Fitting a helical minibinder to a DUF35 protein

A protein surface rich in arginine poses an awkward chemical problem. Each arginine ends in a charged group that needs hydrogen-bond partners when it leaves water, yet that group sits on a flexible hydrocarbon stem. The target here, a DUF35 domain-containing protein from Planctomycetales, displays arginines on its strands, among tyrosine, glutamine and asparagine side chains. A 63-residue minibinder faces this surface with its first and second helices.

Target sequence: MDQRTVARLYFQSRSDDKVVVQIPGTNYQLHLKTTGTVEPTPQGRVRGVIRCSVWKVDFVSAGGAYIEPVYGRPRRVQGHVIGSLESGNSIIVDVQNQPIVADLPDRWQASEIAEGTKVGLDVYEGATFEAAPAAASV

Starting binder sequence: SEAEADDILDTMQDIALKEGKLSLFTKFQDLYFKALANGGNTDGLTPEERALYEELMRKVAQQ

Computed backbone of the complex, before any changes:
Amino acid sequence: MDQRTVARLYFQSRSDDKVVVQIPGTNYQLHLKTTGTVEPTPQGRVRGVIRCSVWKVDFVSAGGAYIEPVYGRPRRVQGHVIGSLESGNSIIVDVQNQPIVADLPDRWQASEIAEGTKVGLDVYEGATFEAAPAAASV
Amino acid sequence: SEAEADDILDTMQDIALKEGKLSLFTKFQDLYFKALANGGNTDGLTPEERALYEELMRKVAQQ
Repeated sequence: MDQRTVARLYFQSRSDDKVVVQIPGTNYQLHLKTTGTVEPTPQGRVRGVIRCSVWKVDFVSAGGAYIEPVYGRPRRVQGHVIGSLESGNSIIVDVQNQPIVADLPDRWQASEIAEGTKVGLDVYEGATFEAAPAAASV
Repeated sequence: SEAEADDILDTMQDIALKEGKLSLFTKFQDLYFKALANGGNTDGLTPEERALYEELMRKVAQQ
């Protein structure tokens, strides 16, 4: 598990195949698909990987970091690249101080998109949340 | 232990949120896992990184 991919969020609700999570300090409530157990702490926290599949990559020079819409399934993710995962051809994007793993379409290689690059990503339906195992102690 | 690690990270996120400095949590988490990758010590951090990490760990410990 690459710990750079683990988001630390507040739990809002769970239905059969979906979870709603809140980005701390914001009004974002992301509706994400999940198949596994999502068990919040007594303080309402969940930790896990947000993963989306990208169909369009824009290189942007202006604007903030955001997800569209604020309430609902992610349709667009805009932020800065903080790394990549060569397994699965993915970049890790920081948005509102949370990492999102973005699987790139075949015409892009993660190595072509440098850390620090500001990107706007249009994503397919079906972004997921997978609960992460406990962090290792130092 | 593994439970202690998540408690530390959650506590630091709370501190950062209360102070309006969530970017410090992001940096702290990066430094925490760099230390973990280097055998569980801070020898691989630059002096600047180590000073920041230790300052933030002290804030966590005071909770």

Nothing here is measured: the structures and all effects on binding come from a prediction model and are, presumably, sensible guesses. Each candidate is built from the template, meaning the best design so far, and compared with it. Mutations are always in the binder, and target residues are labelled as such.

The first candidate changes Asp10 to Ile and Asp14 to Glu, both in helix 1, and scores below the template. Asp10 originally forms salt bridges with target Arg8 and Arg47, while Asp14 pairs with target Arg45. The mutant cannot be placed reliably on the target. Isoleucine removes a charge whereas glutamate keeps one, so position 10 is the likelier cause, although the pair does not separate them.

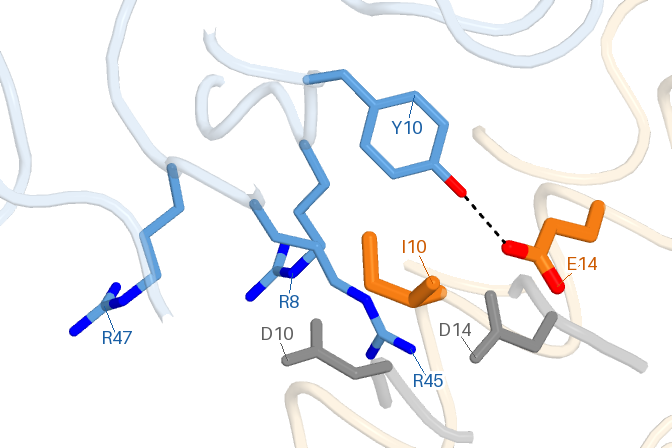
Asp10 to Ile and Asp14 to Glu beside target Arg8, Tyr10, Arg45 and Arg47, with old side chains gray, new ones orange and target residues blue. Dashes in these pictures mark polar contacts in a single prediction; the text counts only contacts that most of the models share.

Asp10 to Leu, together with Leu36 to Asp, comes out far behind in the prediction. Leucine cannot replace the salt bridges of Asp10, and aspartate puts a charge where Leu36, in helix 2, rests against target Ala136 and Val138. No dependable binding mode emerges, and either mutation could be responsible.

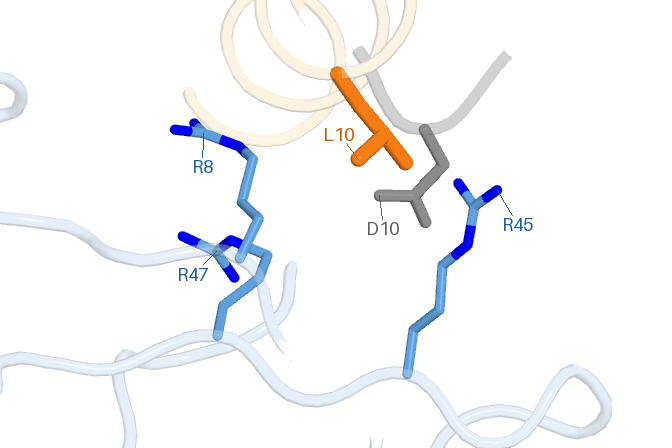
Asp10 to Leu, with target Arg8, Arg45 and Arg47.

Leu17 to Glu, combined with Gln29 to Lys, scores far above the template. In helix 1, Leu17 lies against target Gly25, whereas Glu17 packs against target Tyr10 and hydrogen-bonds to it. In helix 2, Gln29 bonds to target Arg8, whereas Lys29 reaches the backbone of target Asn97. A carboxylate suits a tyrosine hydroxyl and an ammonium group suits a backbone carbonyl, so both may contribute.

The binder also shifts. Its Leu22 moves from target Asn97 to target Pro24, Thr26 gains a hydrogen bond to target Asn97, and bonds to target Ala135 and Ser137 disappear. Binder Asp30 ends up near the like charge of target Glu115, apparently an affordable cost. This candidate becomes the template.

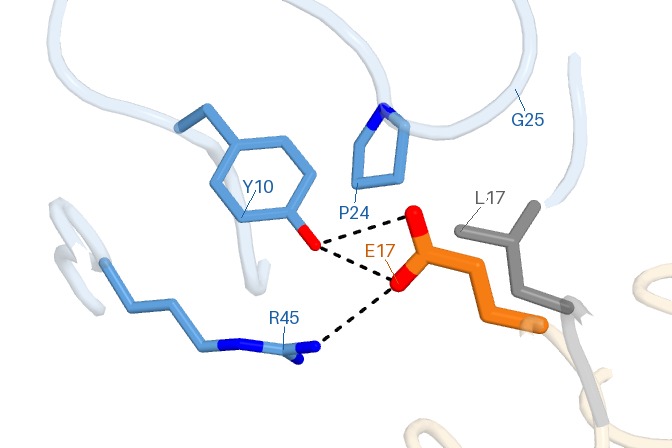
Leu17 to Glu, with target Tyr10, Pro24, Gly25 and Arg45.

The next candidate carries Glu2 to Asn, Asp6 to Asn, Leu9 to Asn and Lys29 to Trp, and its predicted binding is much weaker. In the template, Glu2 only grazes the target, but Asp6 pairs with target Arg8 and Arg47, Leu9 leans on target Arg8, and Lys29 bonds to the target's backbone. Charge, packing and hydrogen bonding all change at once, leaving the complex uncertain and the blame undivided.

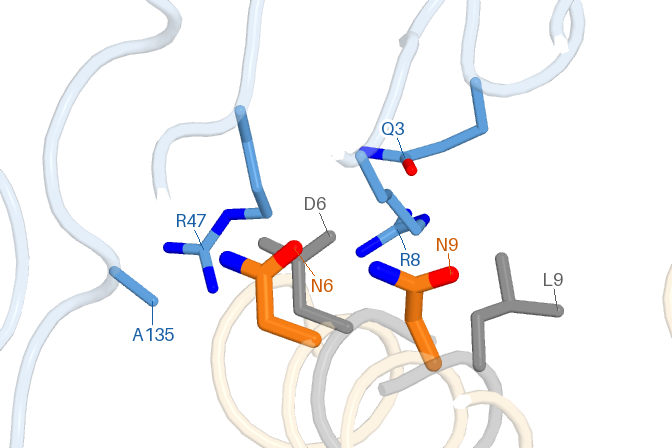
Asp6 to Asn and Leu9 to Asn, overlaid on the template's pose, with target Gln3, Arg8, Arg47 and Ala135.

Glu17 to Leu, Lys29 to Gln, Leu31 to Ser and Gly44 to Ala together score far below the template. The binder shifts, Leu17 settles against target Pro24 and Gly25, and Gln29 merely brushes target Val6 and Arg8. Binder Asp14 picks up a bond to target Tyr10, evidently without making up the loss. Positions 31 and 44 have no lasting contact before or after, so the result supports the value of Glu17 and Lys29 as a pair.

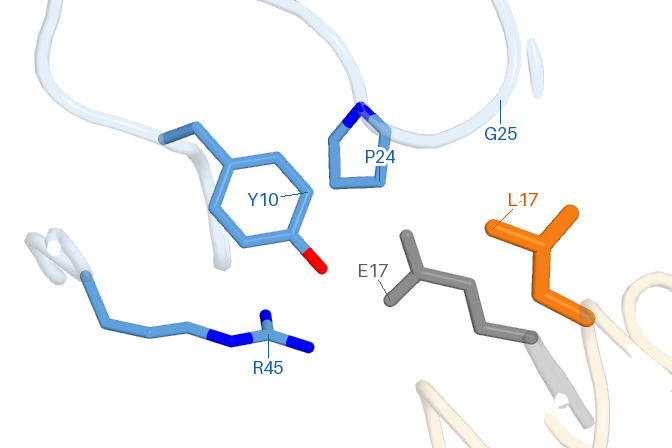
Glu17 to Leu, with target Tyr10, Pro24, Gly25 and Arg45.

Leu9 to Glu, alone, is predicted to be severely damaging. This helix 1 leucine packs against target Arg8, and an acid might seem a natural partner for that residue, yet the mutant finds no convincing placement. The position probably needs to cover the arginine with a nonpolar surface, since binder Asp6 and Asp10 already answer its charge.

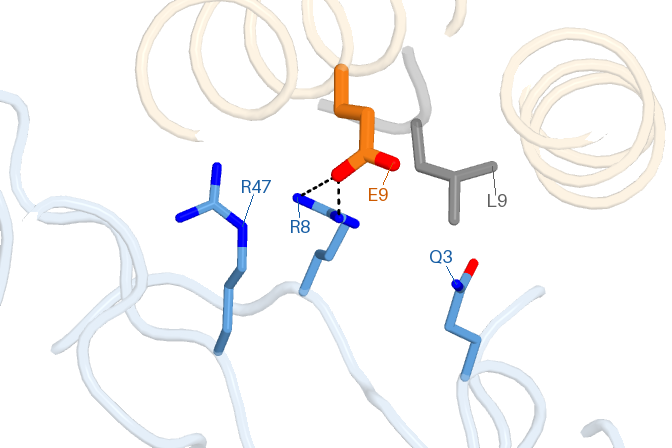
Leu9 to Glu, with target Gln3, Arg8 and Arg47.

With Glu2 to Ser and Gln13 to Glu, predicted binding is far weaker. Glu2 is peripheral, but Gln13, in helix 1, hydrogen-bonds to the backbone of target Arg8 and to target Arg45. Glutamate has nearly the same shape but lacks the amide's ability to donate a hydrogen bond. That may explain the loss, although the new arrangement is too uncertain to inspect and position 2 changes as well.

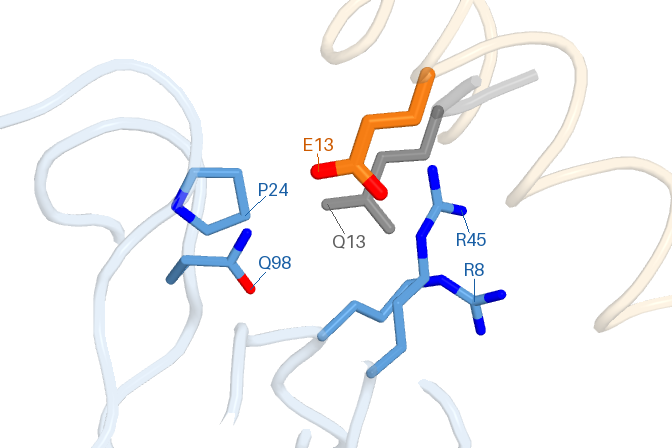
Gln13 to Glu, with target Arg8, Pro24, Arg45 and Gln98.

A candidate with Glu2 to His and Asp6 to Tyr falls far behind in the prediction. Tyrosine puts a bulky ring where the small Asp6 meets target Arg8 and Arg47, while histidine alters a residue that only skims target Met1 and Gln3. Crowding at position 6 is plausible, but there is no trustworthy complex to confirm it.

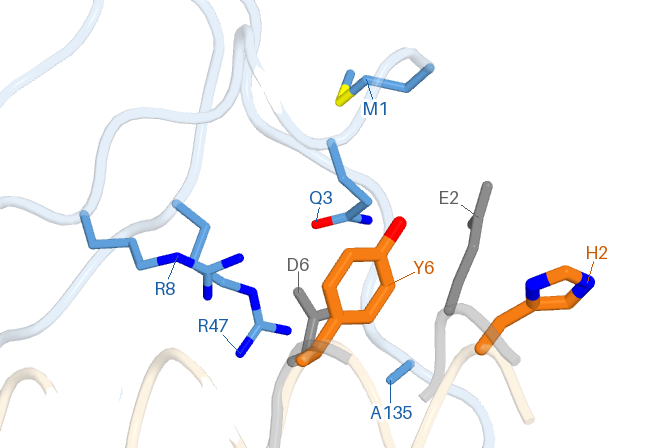
Asp6 to Tyr and Glu2 to His, overlaid on the template's pose, with target Met1, Gln3, Arg8, Arg47 and Ala135.

Glu2 to Phe, Leu9 to Glu, Leu22 to Ala and Phe25 to Asp jointly score far below the template. The set trims the leucine that touches target Pro24 and puts an acid in place of a ring near target Arg8 and Asn97. The binder's position becomes unclear. Because Leu9 to Glu is so costly by itself, little can be learned about the other three.

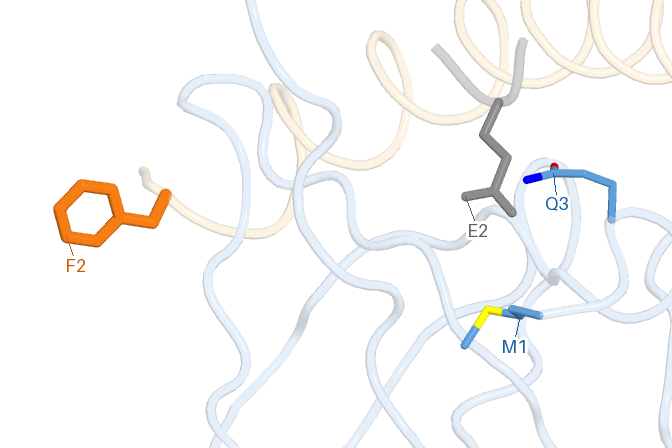
Glu2 to Phe, overlaid on the template's pose, with target Met1 and Gln3.

Changing Phe25 to Trp in helix 2 makes predicted binding much weaker. Phenylalanine lightly touches target Arg8 and Asn97. Tryptophan packs more fully against that arginine, but binder Leu22 loses its contact with target Pro24. The larger ring may prop the helix away, gaining local contact at a neighbor's expense.

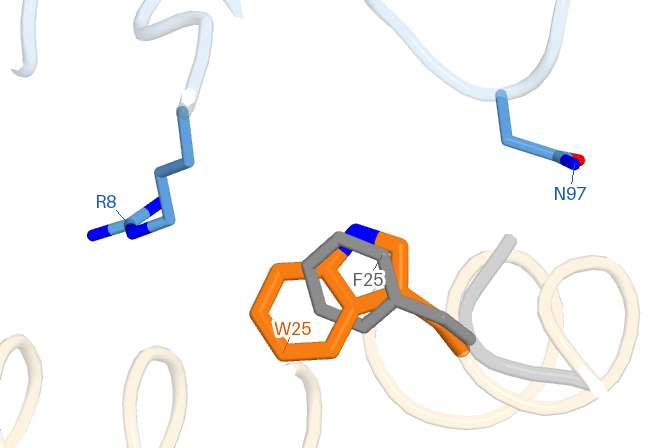
Phe25 to Trp, with target Arg8 and Asn97.

Glu17 to Gln comes out behind in the prediction. Glutamine keeps the hydrogen bond to target Tyr10 but not the packing, and Leu22 again parts from target Pro24. Since the two side chains are similar in size, the comparison suggests that negative charge helps at this spot on an arginine-rich surface.

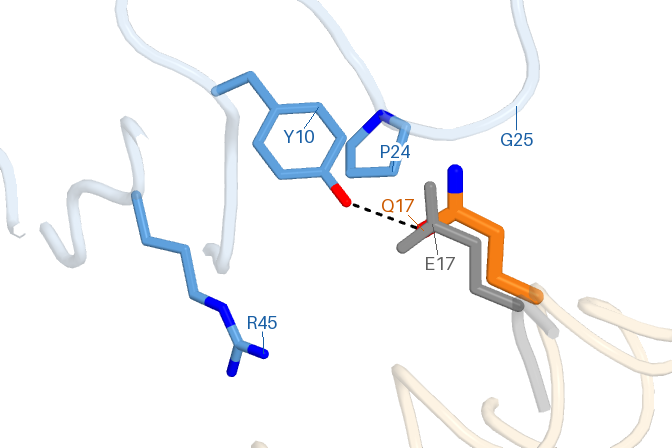
Glu17 to Gln, with target Tyr10, Pro24, Gly25 and Arg45.

Leu9 to Met scores far below the template. Both side chains lie against target Arg8, so the contacts do not explain the drop. Perhaps branched leucine fits more snugly than flexible methionine; being nonpolar appears not to be enough.

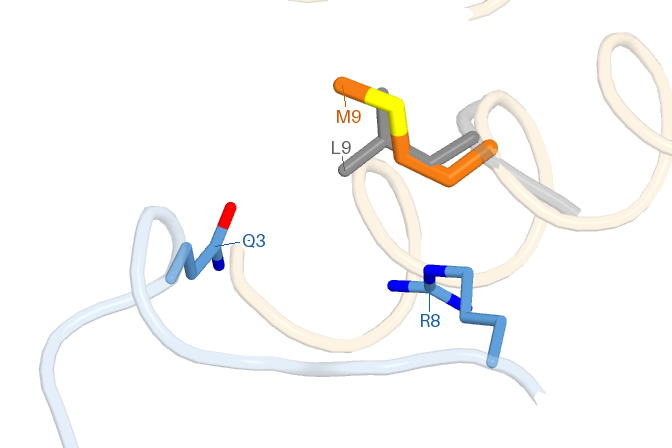
Leu9 to Met, with target Gln3 and Arg8.

Glu17 to Phe is predicted to be highly damaging. The ring rests on target Gly25 instead of engaging target Tyr10, and the contact between Leu22 and target Pro24 goes too. Glutamine, which keeps the hydrogen bond, costs less, suggesting that this position wants a polar partner for the tyrosine.

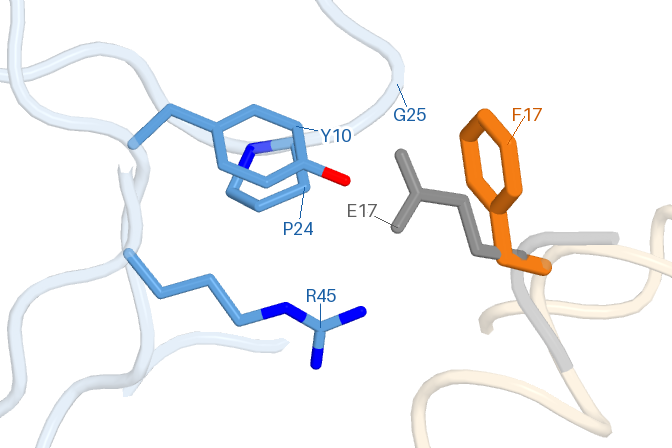
Glu17 to Phe, with target Tyr10, Pro24, Gly25 and Arg45.

After Phe33 to Tyr, predicted binding is far weaker. This helix 2 ring sits against Gln3 and Arg4 in a helix of the target, and adding a hydroxyl leaves the binder without a well-defined placement. The hydroxyl may lack room, or a hydrogen-bond partner to replace water.

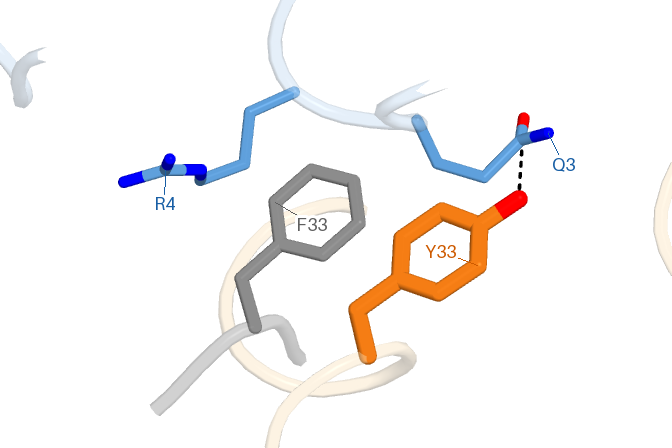
Phe33 to Tyr, with target Gln3 and Arg4.

Asp6 to Ser comes out far ahead in the prediction. Aspartate's salt bridges with target Arg8 and Arg47 give way to hydrogen bonds with the same residues, and the backbone of Ser6 also bonds to target Arg8. Elsewhere, Leu9 gains contact with target Gln3, while Phe25 and the backbone of Leu22 engage target Asn97. A smaller polar residue probably lets the binder seat more closely, with Asp10 still supplying charge. The mutation is carried into the template.

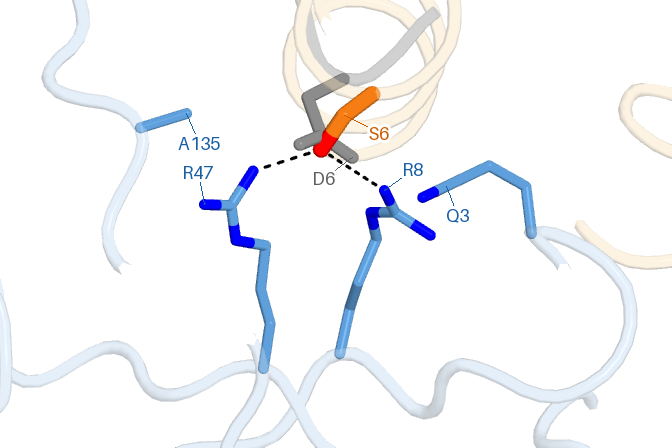
Asp6 to Ser, with target Gln3, Arg8, Arg47 and Ala135.

Ala5 to Val, Asp14 to Glu, Phe28 to Trp and Ala35 to Val together score above the template. In helix 1, valine packs against target Gln3, which alanine hardly reaches, and Glu14 preserves the salt bridge to target Arg45. Positions 28 and 35 in helix 2 make no persistent contact with the target. Binder Ser23 and Thr26 gain hydrogen bonds with target Asn97, while Leu9 stops packing against target Gln3 and Gln13 against target Arg8. No single mutation can take the credit, and all four enter the template.

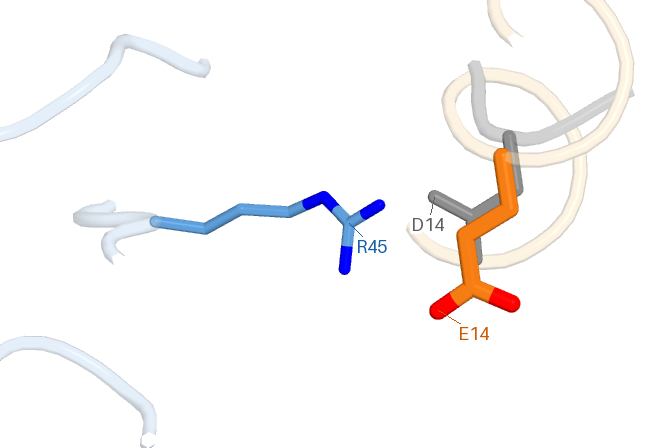
Asp14 to Glu, with target Arg45.

The combination of Ser6 to Gln, Trp28 to Phe, Lys29 to Asn and Tyr32 to Phe is predicted to be very damaging. Positions 28 and 32 have no stable hold on the target, which directs suspicion toward the others. Glutamine may crowd target Arg8 and Arg47, and asparagine may be too short to reach the backbone of target Asn97. Without a reliable complex, both remain inferences.

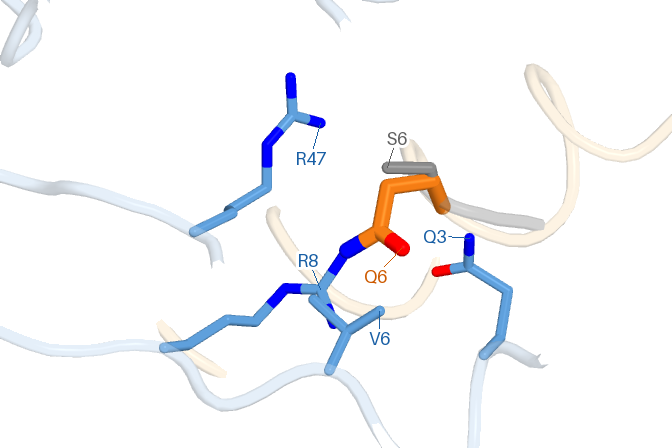
Ser6 to Gln, overlaid on the template's pose, with target Gln3, Val6, Arg8 and Arg47.

Glu2 to Arg, Gln13 to Lys, Glu14 to Arg and Glu17 to Asp give a candidate that scores far below the template. The original residues bond, respectively, to the target's Met1 backbone, its Arg8 backbone, its Arg45, and both its Tyr10 and Arg45. No clear binding mode survives. The added positive charges probably repel the arginines, and aspartate may fall short of the partners that Glu17 reaches.

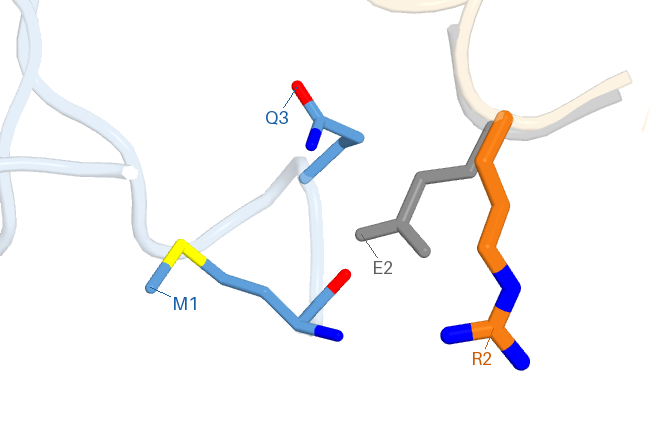
Glu2 to Arg, overlaid on the template's pose, with target Met1 and Gln3.

The best design overall carries Ala5 to Val, Asp6 to Ser, Asp14 to Glu, Leu17 to Glu, Phe28 to Trp, Gln29 to Lys and Ala35 to Val. Its predicted binding is far stronger than that of the starting design, and its interface is modelled with confidence.

Best sequence: SEAEVSDILDTMQEIAEKEGKLSLFTKWKDLYFKVLANGGNTDGLTPEERALYEELMRKVAQQ

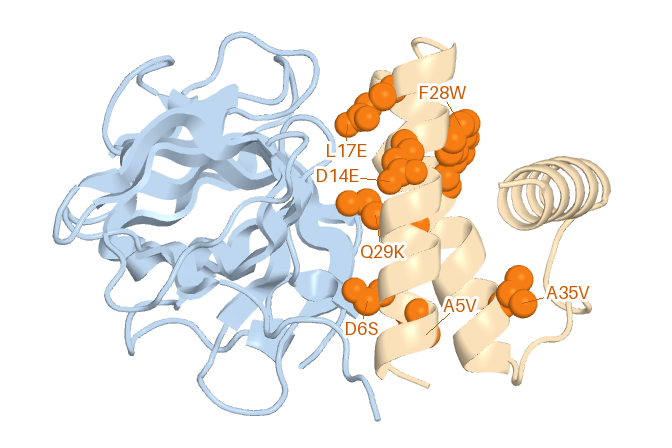
The whole final complex, with the target pale blue, the binder pale orange and side chains that differ from the start as orange spheres.

Against this target, the predictions favor a helix 1 that meets the arginines with carefully placed acids: Asp10 for target Arg8 and Arg47, Glu14 for target Arg45, and Glu17 for target Tyr10 and Arg45. Alongside these, they favor a small polar serine at position 6, leucine at 9 against target Arg8, and probably a neutral amide at 13 for that arginine's backbone. On helix 2, the favored design gathers Leu22, Ser23, Phe25, Thr26 and the long donor Lys29 around target Asn97, keeps Leu22 against target Pro24, and sets Phe33 on target Gln3 and Arg4.

The predictions disfavor glutamate or methionine at binder position 9, loss of the acid at 17, tryptophan at 25 and tyrosine at 33. Less directly, from combined mutations, they argue against bulk at 6, hydrophobic residues at 10 and positive charges along the binding face of helix 1. Opposite charge appears to help only where the side chain also fits.